# Side-chain replacements in a nanobody directed at a Clp protease subunit

The target is the ATP-dependent Clp protease proteolytic subunit from Sphingomonadales.

Target sequence: MQFFKLAAVALFFMMQFNVERAVSQEVDGVGDQEEVSRDEVDEGEDYGVIFLFGSINDKSINFLMQTINNMQKRDVDRIWLVINSGGGTVESALSFYNMVQSFDVKLDTYNVGQASSAAAMMFLSGERRVMAPNSYFMIHDITTNAGTVDEYGLKNKLELMNSLQNAYTRIYSKETGITLERVRKLMRDVTYLDEKSCMEMNFCTEVSYAELPKESFYASVSEDGATYVFPVR

Starting nanobody (VHH), numbered sequentially along the chain: QVQLVESGGGLVQPRGSLRLSCAASGFLSDYLYVSWYRQAPGKEREMVSTITSYGGPTNYSDSVKGRFTISRDNAKNTVYLHMNSLKPEDTAVYYCNAYKPRDDPWGQGTQVTVSS

Structure prediction before any mutation:
Amino acid sequence: MQFFKLAAVALFFMMQFNVERAVSQEVDGVGDQEEVSRDEVDEGEDYGVIFLFGSINDKSINFLMQTINNMQKRDVDRIWLVINSGGGTVESALSFYNMVQSFDVKLDTYNVGQASSAAAMMFLSGERRVMAPNSYFMIHDITTNAGTVDEYGLKNKLELMNSLQNAYTRIYSKETGITLERVRKLMRDVTYLDEKSCMEMNFCTEVSYAELPKESFYASVSEDGATYVFPVR
Amino acid sequence: QVQLVESGGGLVQPRGSLRLSCAASGFLSDYLYVSWYRQAPGKEREMVSTITSYGGPTNYSDSVKGRFTISRDNAKNTVYLHMNSLKPEDTAVYYCNAYKPRDDPWGQGTQVTVSS
Repeated sequence: MQFFKLAAVALFFMMQFNVERAVSQEVDGVGDQEEVSRDEVDEGEDYGVIFLFGSINDKSINFLMQTINNMQKRDVDRIWLVINSGGGTVESALSFYNMVQSFDVKLDTYNVGQASSAAAMMFLSGERRVMAPNSYFMIHDITTNAGTVDEYGLKNKLELMNSLQNAYTRIYSKETGITLERVRKLMRDVTYLDEKSCMEMNFCTEVSYAELPKESFYASVSEDGATYVFPVR
Repeated sequence: QVQLVESGGGLVQPRGSLRLSCAASGFLSDYLYVSWYRQAPGKEREMVSTITSYGGPTNYSDSVKGRFTISRDNAKNTVYLHMNSLKPEDTAVYYCNAYKPRDDPWGQGTQVTVSS
């Protein structure tokens, strides 16, 4: 019987670099003698799992990118990015979407609760975009806090918002095949998608309870940091 | 990567009809969607229509909505563009494209010319 042990402080320091054997254990590989691992992929498909729960901002994205890099150094072939998020900073999510092409690891996204706003961009970064039953997906127009600005500051802020809105619209259109005009309307109307409409509109590639590996590298990432859990036994 | 080959272009009179075909060397069902684009001389390539593999709706640009119909035949790995009520403004090279993350092959294009 394998289980994960959590040592948040130790894992944080070891993620700085040269993480050797962070968690002791005598992983014996005393698994079942299941002769047939039906639906098992070949040995080249080693998934890592990253939970991204909560707000998206530069801190959470920075920890996420560091976590992905650390998993790649351990020959992780594919990563499940498990999402439950109401969104956050639009620029941070956009940067992650753009960086996905630089990864040498395939990324699959799994919405287990909500993927709303900036988190919808994170969800669309996956090659497989899996929506768990009873979860939802939401897109809407970019919002911002104008703060204290003069007239030219307001005009410049509006241009920035238009640029970000256009970038999101183009990405949503590219990832779904929906026209730019229709995407703009979906965002303006604040559109919620359940699993049926997510499939119908091509925002997700499948609806299922994804099979996450029970014995693999796991991490939880938030704006407060990253916590690794290595498999035990 | 699949190869895409367009055919069915040609010269047609205004208000005429054409059917374009996009044949694929592999399974188009592996892609999220297939699109028709067009590029008129001196203009940027623009999307005309899309059709998805997962039961999503077909999509059309405003300039062709109501006149063009996109369809697919999965058994033949072929996507069609049925063009009706053609106008001189529809004169362009028409390109087929299929999309999924990190894999978006293009065809070489087929010329459609609508005489003025």

All structures and binding outcomes described here are computed, and none comes from experiment.

## The three binding loops

The first variant, Y99R+R102F, alters the binder's CDR3 and is predicted to destabilize the complex severely. In the parent sequence, Tyr99 lies against target Lys174 and Glu175 and hydrogen-bonds to the latter, while Arg102 bonds to the backbone of target Val100. The variant cannot be placed reliably on the target, and the effects of its two replacements cannot be separated.

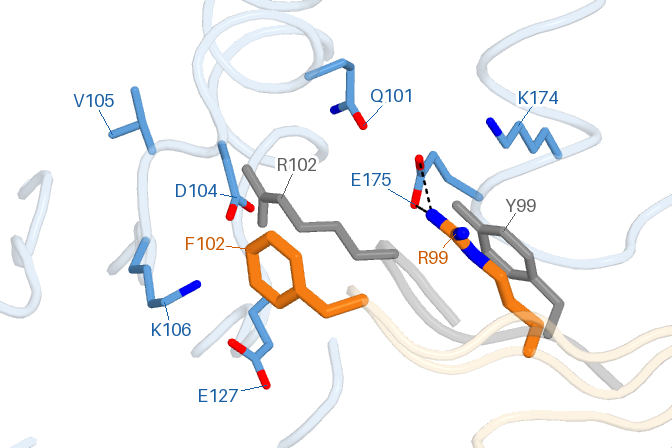
Y99R+R102F near target Gln101, Asp104, Lys174 and Glu175, with old side chains in gray, new ones in orange and target residues in blue. Each close-up shows one of several predicted models, with close polar atoms joined by dashes; a bond that most other predictions lack is treated as absent in the text.

With L32A+R102G, in CDR1 and CDR3, computed binding goes down sharply. The binder's Leu32 has a backbone hydrogen bond with target Asn202, and glycine removes the side chain with which Arg102 reaches the target. No dependable binding mode emerges, and either truncation could be responsible.

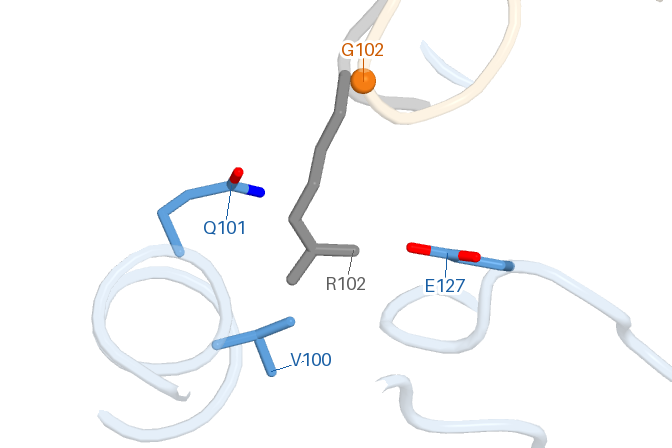
R102G, with the variant laid onto the parent's pose, beside target Val100, Gln101 and Glu127.

The CDR2 replacement T52L is predicted to destabilize the complex greatly. Thr52 rests on target Asn202, whereas the leucine variant has no well-defined position. The site may lack room for a longer side chain, or may suit a small polar one.

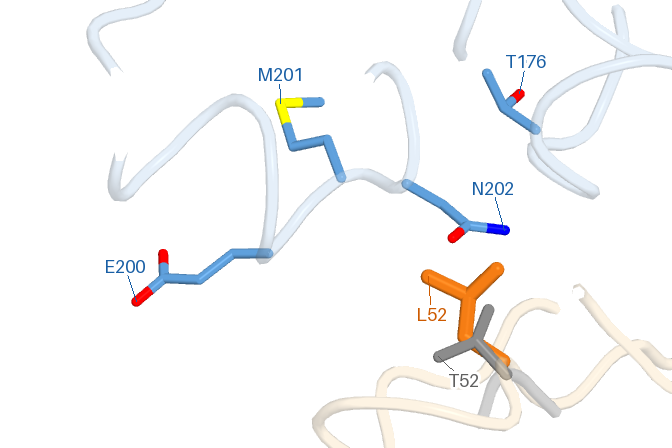
T52L, laid onto the parent's pose, among target Thr176, Glu200, Met201 and Asn202.

Y54K+P101H changes CDR2 and CDR3 together, and computed binding goes up. Tyr54 has no consistent partner, but Lys54 lies along target Met199 and hydrogen-bonds to the backbone of target Thr205, as suits a flexible chain ending in a donor group. His101 packs against target Glu127 as proline did, while the binder's Arg102 loses its bond to target Val100. The lysine contacts are a plausible source of the gain, although neither replacement is tested alone. This variant becomes the parent sequence.

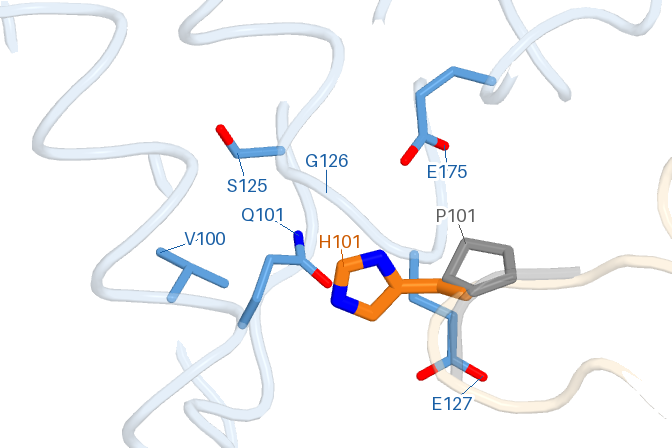
P101H with target Gln101, Ser125, Glu127 and Glu175.

A large fall in computed binding follows Y99W+R102Q in CDR3. In the parent, Tyr99 retains its contacts with target Lys174 and Glu175, and Arg102 leans on target Gln101. Tryptophan is bulkier than tyrosine and lacks its hydroxyl, and glutamine lacks arginine's charge, but the modelled arrangement is too uncertain to show which difference matters.

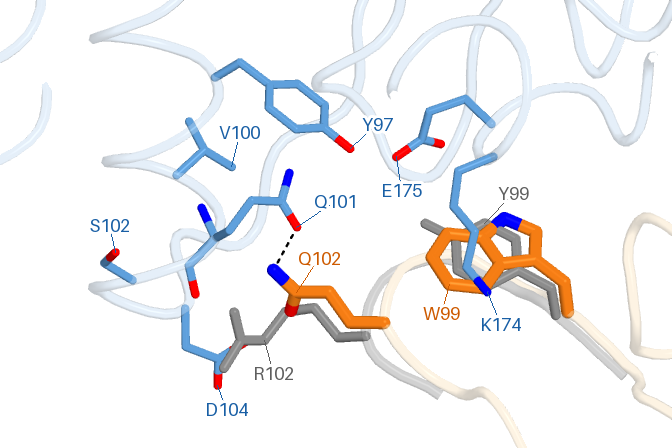
Y99W+R102Q near target Gln101, Asp104, Lys174 and Glu175.

In CDR1, L32V lowers computed binding. Leu32 only grazes target Arg129, Glu175, Asn202 and Thr205 in this parent, and valine keeps all these light contacts except that with Thr205. So small a difference does not readily explain the loss.

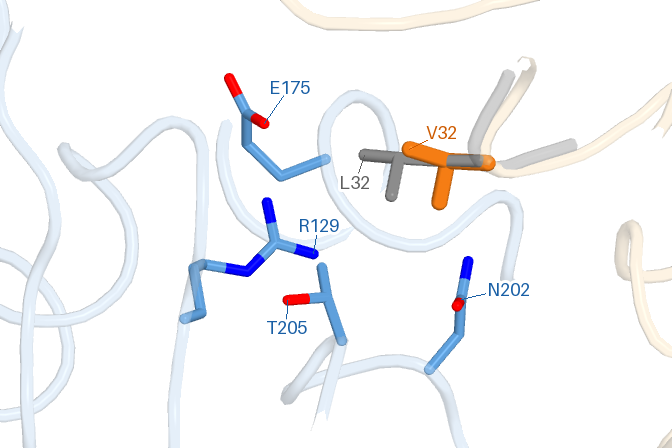
L32V beside target Arg129, Glu175, Asn202 and Thr205.

P57T, in CDR2, is predicted to stabilize the complex. Pro57 sits against target Glu200, which threonine only brushes, so closer local packing is an unlikely cause. Elsewhere, the binder's Arg102 regains its hydrogen bond to the backbone of target Val100. Releasing proline's backbone constraint may let the nanobody settle differently, and P57T joins Y54K+P101H in the parent sequence.

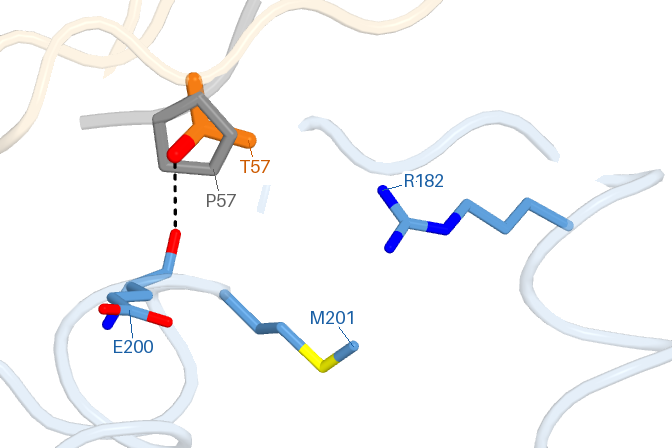
P57T with target Arg182, Glu200 and Met201.

## CDR3 and CDR1, facing target Glu175, Asn202 and Asp104

Computed binding drops steeply with the CDR3 replacement Y99Q. Gln99 still touches target Lys174 but loses both the packing and the hydrogen bond that tyrosine makes with target Glu175. Since glutamine can also donate hydrogen bonds, the result suggests that the reach and flat surface of the tyrosine ring matter here.

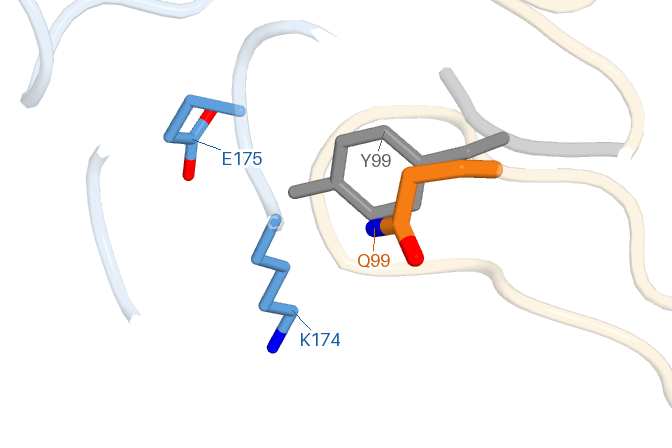
Y99Q against target Lys174 and Glu175.

L32A, now made alone in CDR1, is predicted to destabilize the complex. The backbone hydrogen bond between Leu32 and target Asn202 gives way to a glancing contact. Alanine has the same main-chain atoms, so leucine's bulk probably acts indirectly by holding the loop in position.

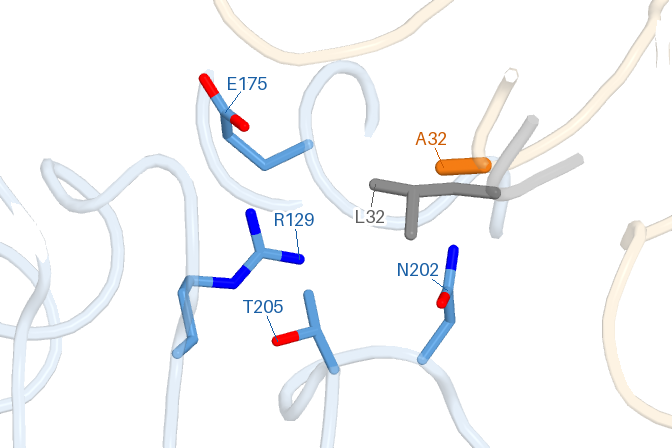
L32A near target Arg129, Glu175, Asn202 and Thr205.

With R102S in CDR3, computed binding goes far down. In the current parent, Arg102 bonds to the backbone of target Val100, packs against target Gln101 and Asp104, and forms a salt bridge with that aspartate. Serine, short and uncharged, makes no lasting contact with the target. The neighboring His101 gains hydrogen bonds to target Gln101 and the backbone of target Ser125, and also rests against Ser125, but this evidently does not compensate.

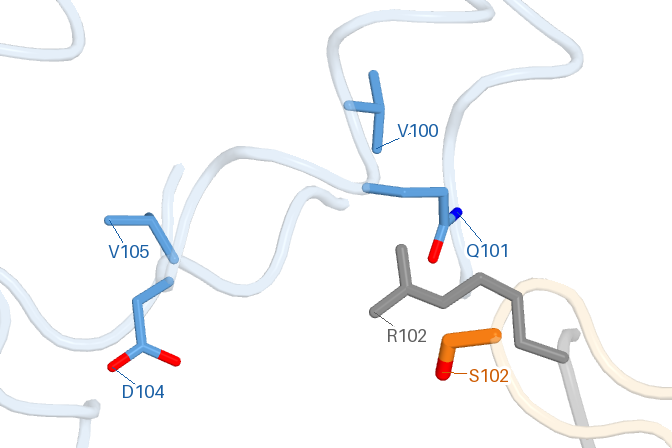
R102S with target Val100, Gln101, Asp104 and Val105.

Y33K+T52V, spanning CDR1 and CDR2, is predicted to destabilize the complex strongly. The parent's Tyr33 covers target Lys174, Thr176 and Gly177 and bonds to the Lys174 backbone, while its Thr52 meets target Asn202. The variant yields no trustworthy placement. Loss of the ring, a new positive charge near target Lys174 and removal of the threonine hydroxyl are all possible causes.

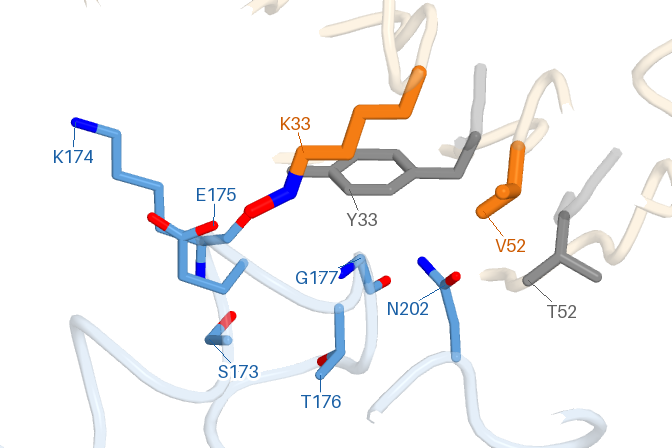
Y33K+T52V among target Lys174, Thr176, Gly177 and Asn202.

## Around target Arg182, Asn202 and Gln101

N59Y, in CDR2, leaves computed binding essentially unchanged, and the parent sequence is retained. Asn59 lies against target Ile178 and hydrogen-bonds to target Arg182, whereas tyrosine keeps only the Ile178 contact. Either the bond contributes little or the larger ring offsets its loss.

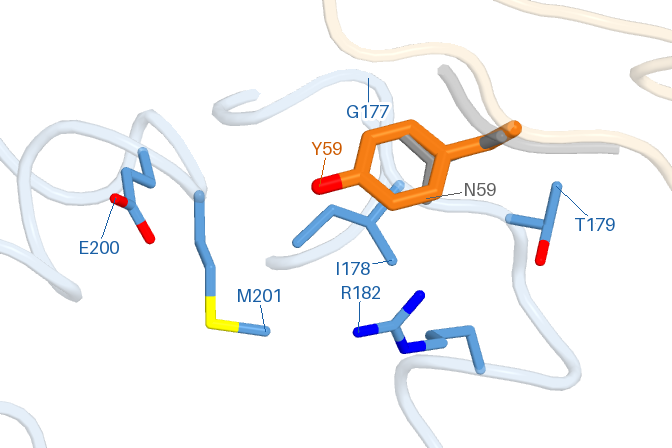
N59Y beside target Ile178, Thr179, Arg182 and Glu200.

The CDR1 replacement L32D sends computed binding sharply down. Asp32 loses the backbone hydrogen bond with target Asn202 and scarcely reaches that residue, and the adjacent Tyr33 no longer packs against target Lys174. Taken with the valine and alanine variants, this suggests that a large hydrophobic side chain supports the loop, and that a carboxylate disturbs it more than shortening does.

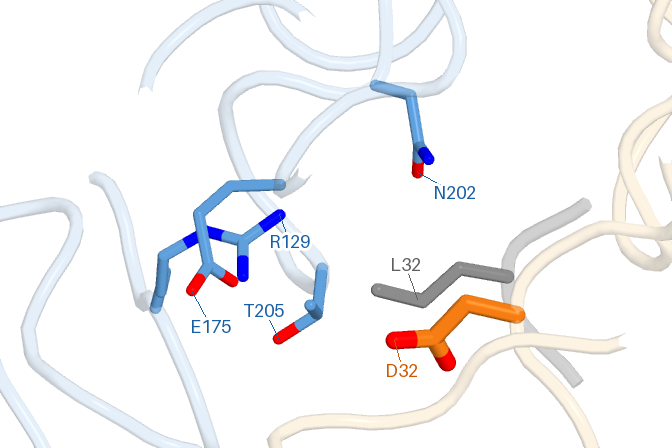
L32D with target Arg129, Glu175, Asn202 and Thr205.

A large destabilization is predicted for R102L in CDR3. Leucine preserves packing against target Gln101, but can form neither the hydrogen bond to target Val100 nor the salt bridge with target Asp104. As with serine, the likely deficit is arginine's charged, hydrogen-bonding tip, for which nonpolar bulk appears to be no substitute.

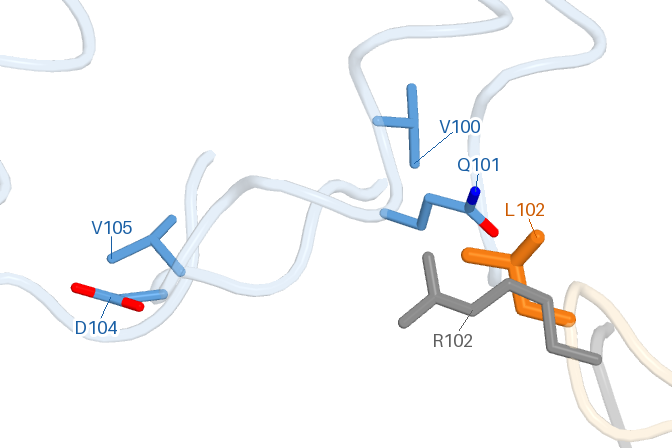
R102L near target Val100, Gln101, Asp104 and Val105.

N59K, in CDR2, lowers computed binding greatly. Asparagine contacts target Ile178 and Arg182, but the lysine variant cannot be positioned with confidence. Because neutral tyrosine gives up the Arg182 bond without a net penalty, repulsion between lysine and that arginine is a more plausible cause than the missing bond.

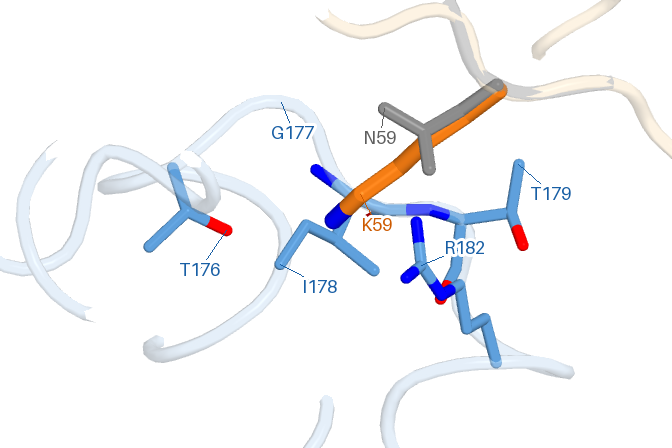
N59K, laid onto the parent's pose, beside target Ile178, Thr179 and Arg182.

## CDR1 and CDR2, facing target Gly177 and Met199

With Y33H in CDR1, computed binding stays about level, and the replacement is not carried forward. Histidine keeps tyrosine's bond to the backbone of target Lys174 and its packing against target Thr176 and Gly177. It loses the packing against Lys174 but adds a bond to the Gly177 backbone, while the binder's Asn97 gains one to Lys174. A smaller ring that can donate a hydrogen bond thus seems to serve about as well.

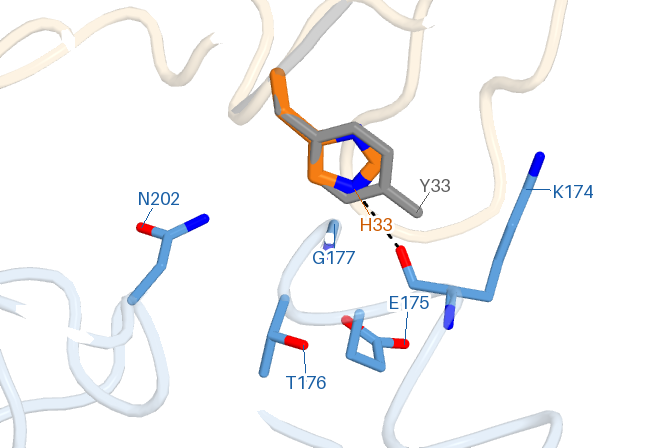
Y33H, with the parent laid onto the variant's pose, near target Lys174, Thr176 and Gly177.

G55L, in CDR2, is predicted to stabilize the complex. Gly55 has no persistent contact with the target, whereas leucine rests on target Met199 and Glu200, probably covering nonpolar surface on the methionine and the glutamate's aliphatic stem. The binder's Arg102 also gains a hydrogen bond to the backbone of target Phe103, so the benefit may not be wholly local. The replacement is kept.

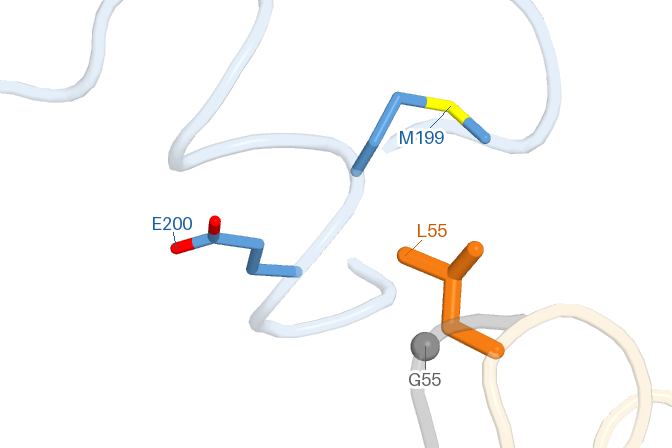
G55L against target Met199 and Glu200.

## The interface as a whole

The best design carries Y54K+G55L+P57T+P101H. Its computed binding is far above that of the starting nanobody, and its interface is predicted with confidence.

Final sequence: QVQLVESGGGLVQPRGSLRLSCAASGFLSDYLYVSWYRQAPGKEREMVSTITSKLGTTNYSDSVKGRFTISRDNAKNTVYLHMNSLKPEDTAVYYCNAYKHRDDPWGQGTQVTVSS

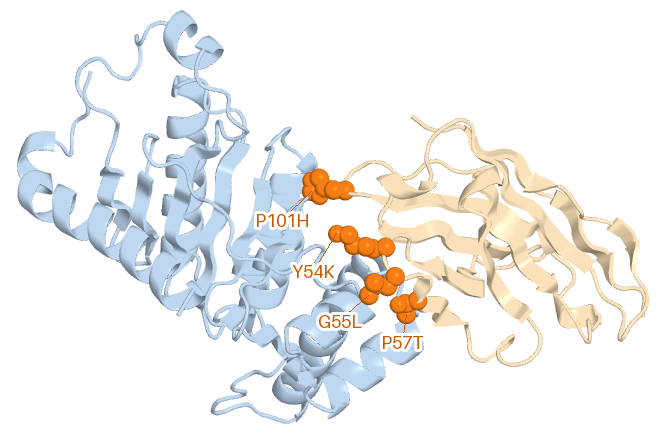
The whole final complex, with the target in pale blue, the binder in pale orange and the side chains of Y54K+G55L+P57T+P101H as orange spheres.

The predictions favor a binder that covers the target segment from Lys174 to Gly177 with hydrogen-bonding rings: tyrosine at position 99, and tyrosine or histidine at 33. The binder's Thr50 bonds to the backbone of target Gly177, its Met47 lies on target Thr179, and its own Asp104 forms a salt bridge with target Lys174, although no variant tests these positions. At position 102 the preference is for arginine, which in the final model engages target Gln101, the Phe103 backbone and Asp104.

In CDR2, the favored arrangement has a hydrophobic Leu55 over target Met199 and Glu200, and threonine in place of proline at 57, where it bonds to the Glu200 backbone in the final model. Lys54 reaches the backbone of target Thr205, though its benefit is seen only together with the binder's His101. In CDR1, leucine is preferred at position 32 despite its light contact with the target.

The predictions argue against smaller or acidic residues at binder position 32, leucine at 52, glutamine at 99 and loss of the arginine at 102. Position 59 accepts neutral asparagine or tyrosine, but computed binding falls with lysine, whose positive charge would lie near target Arg182.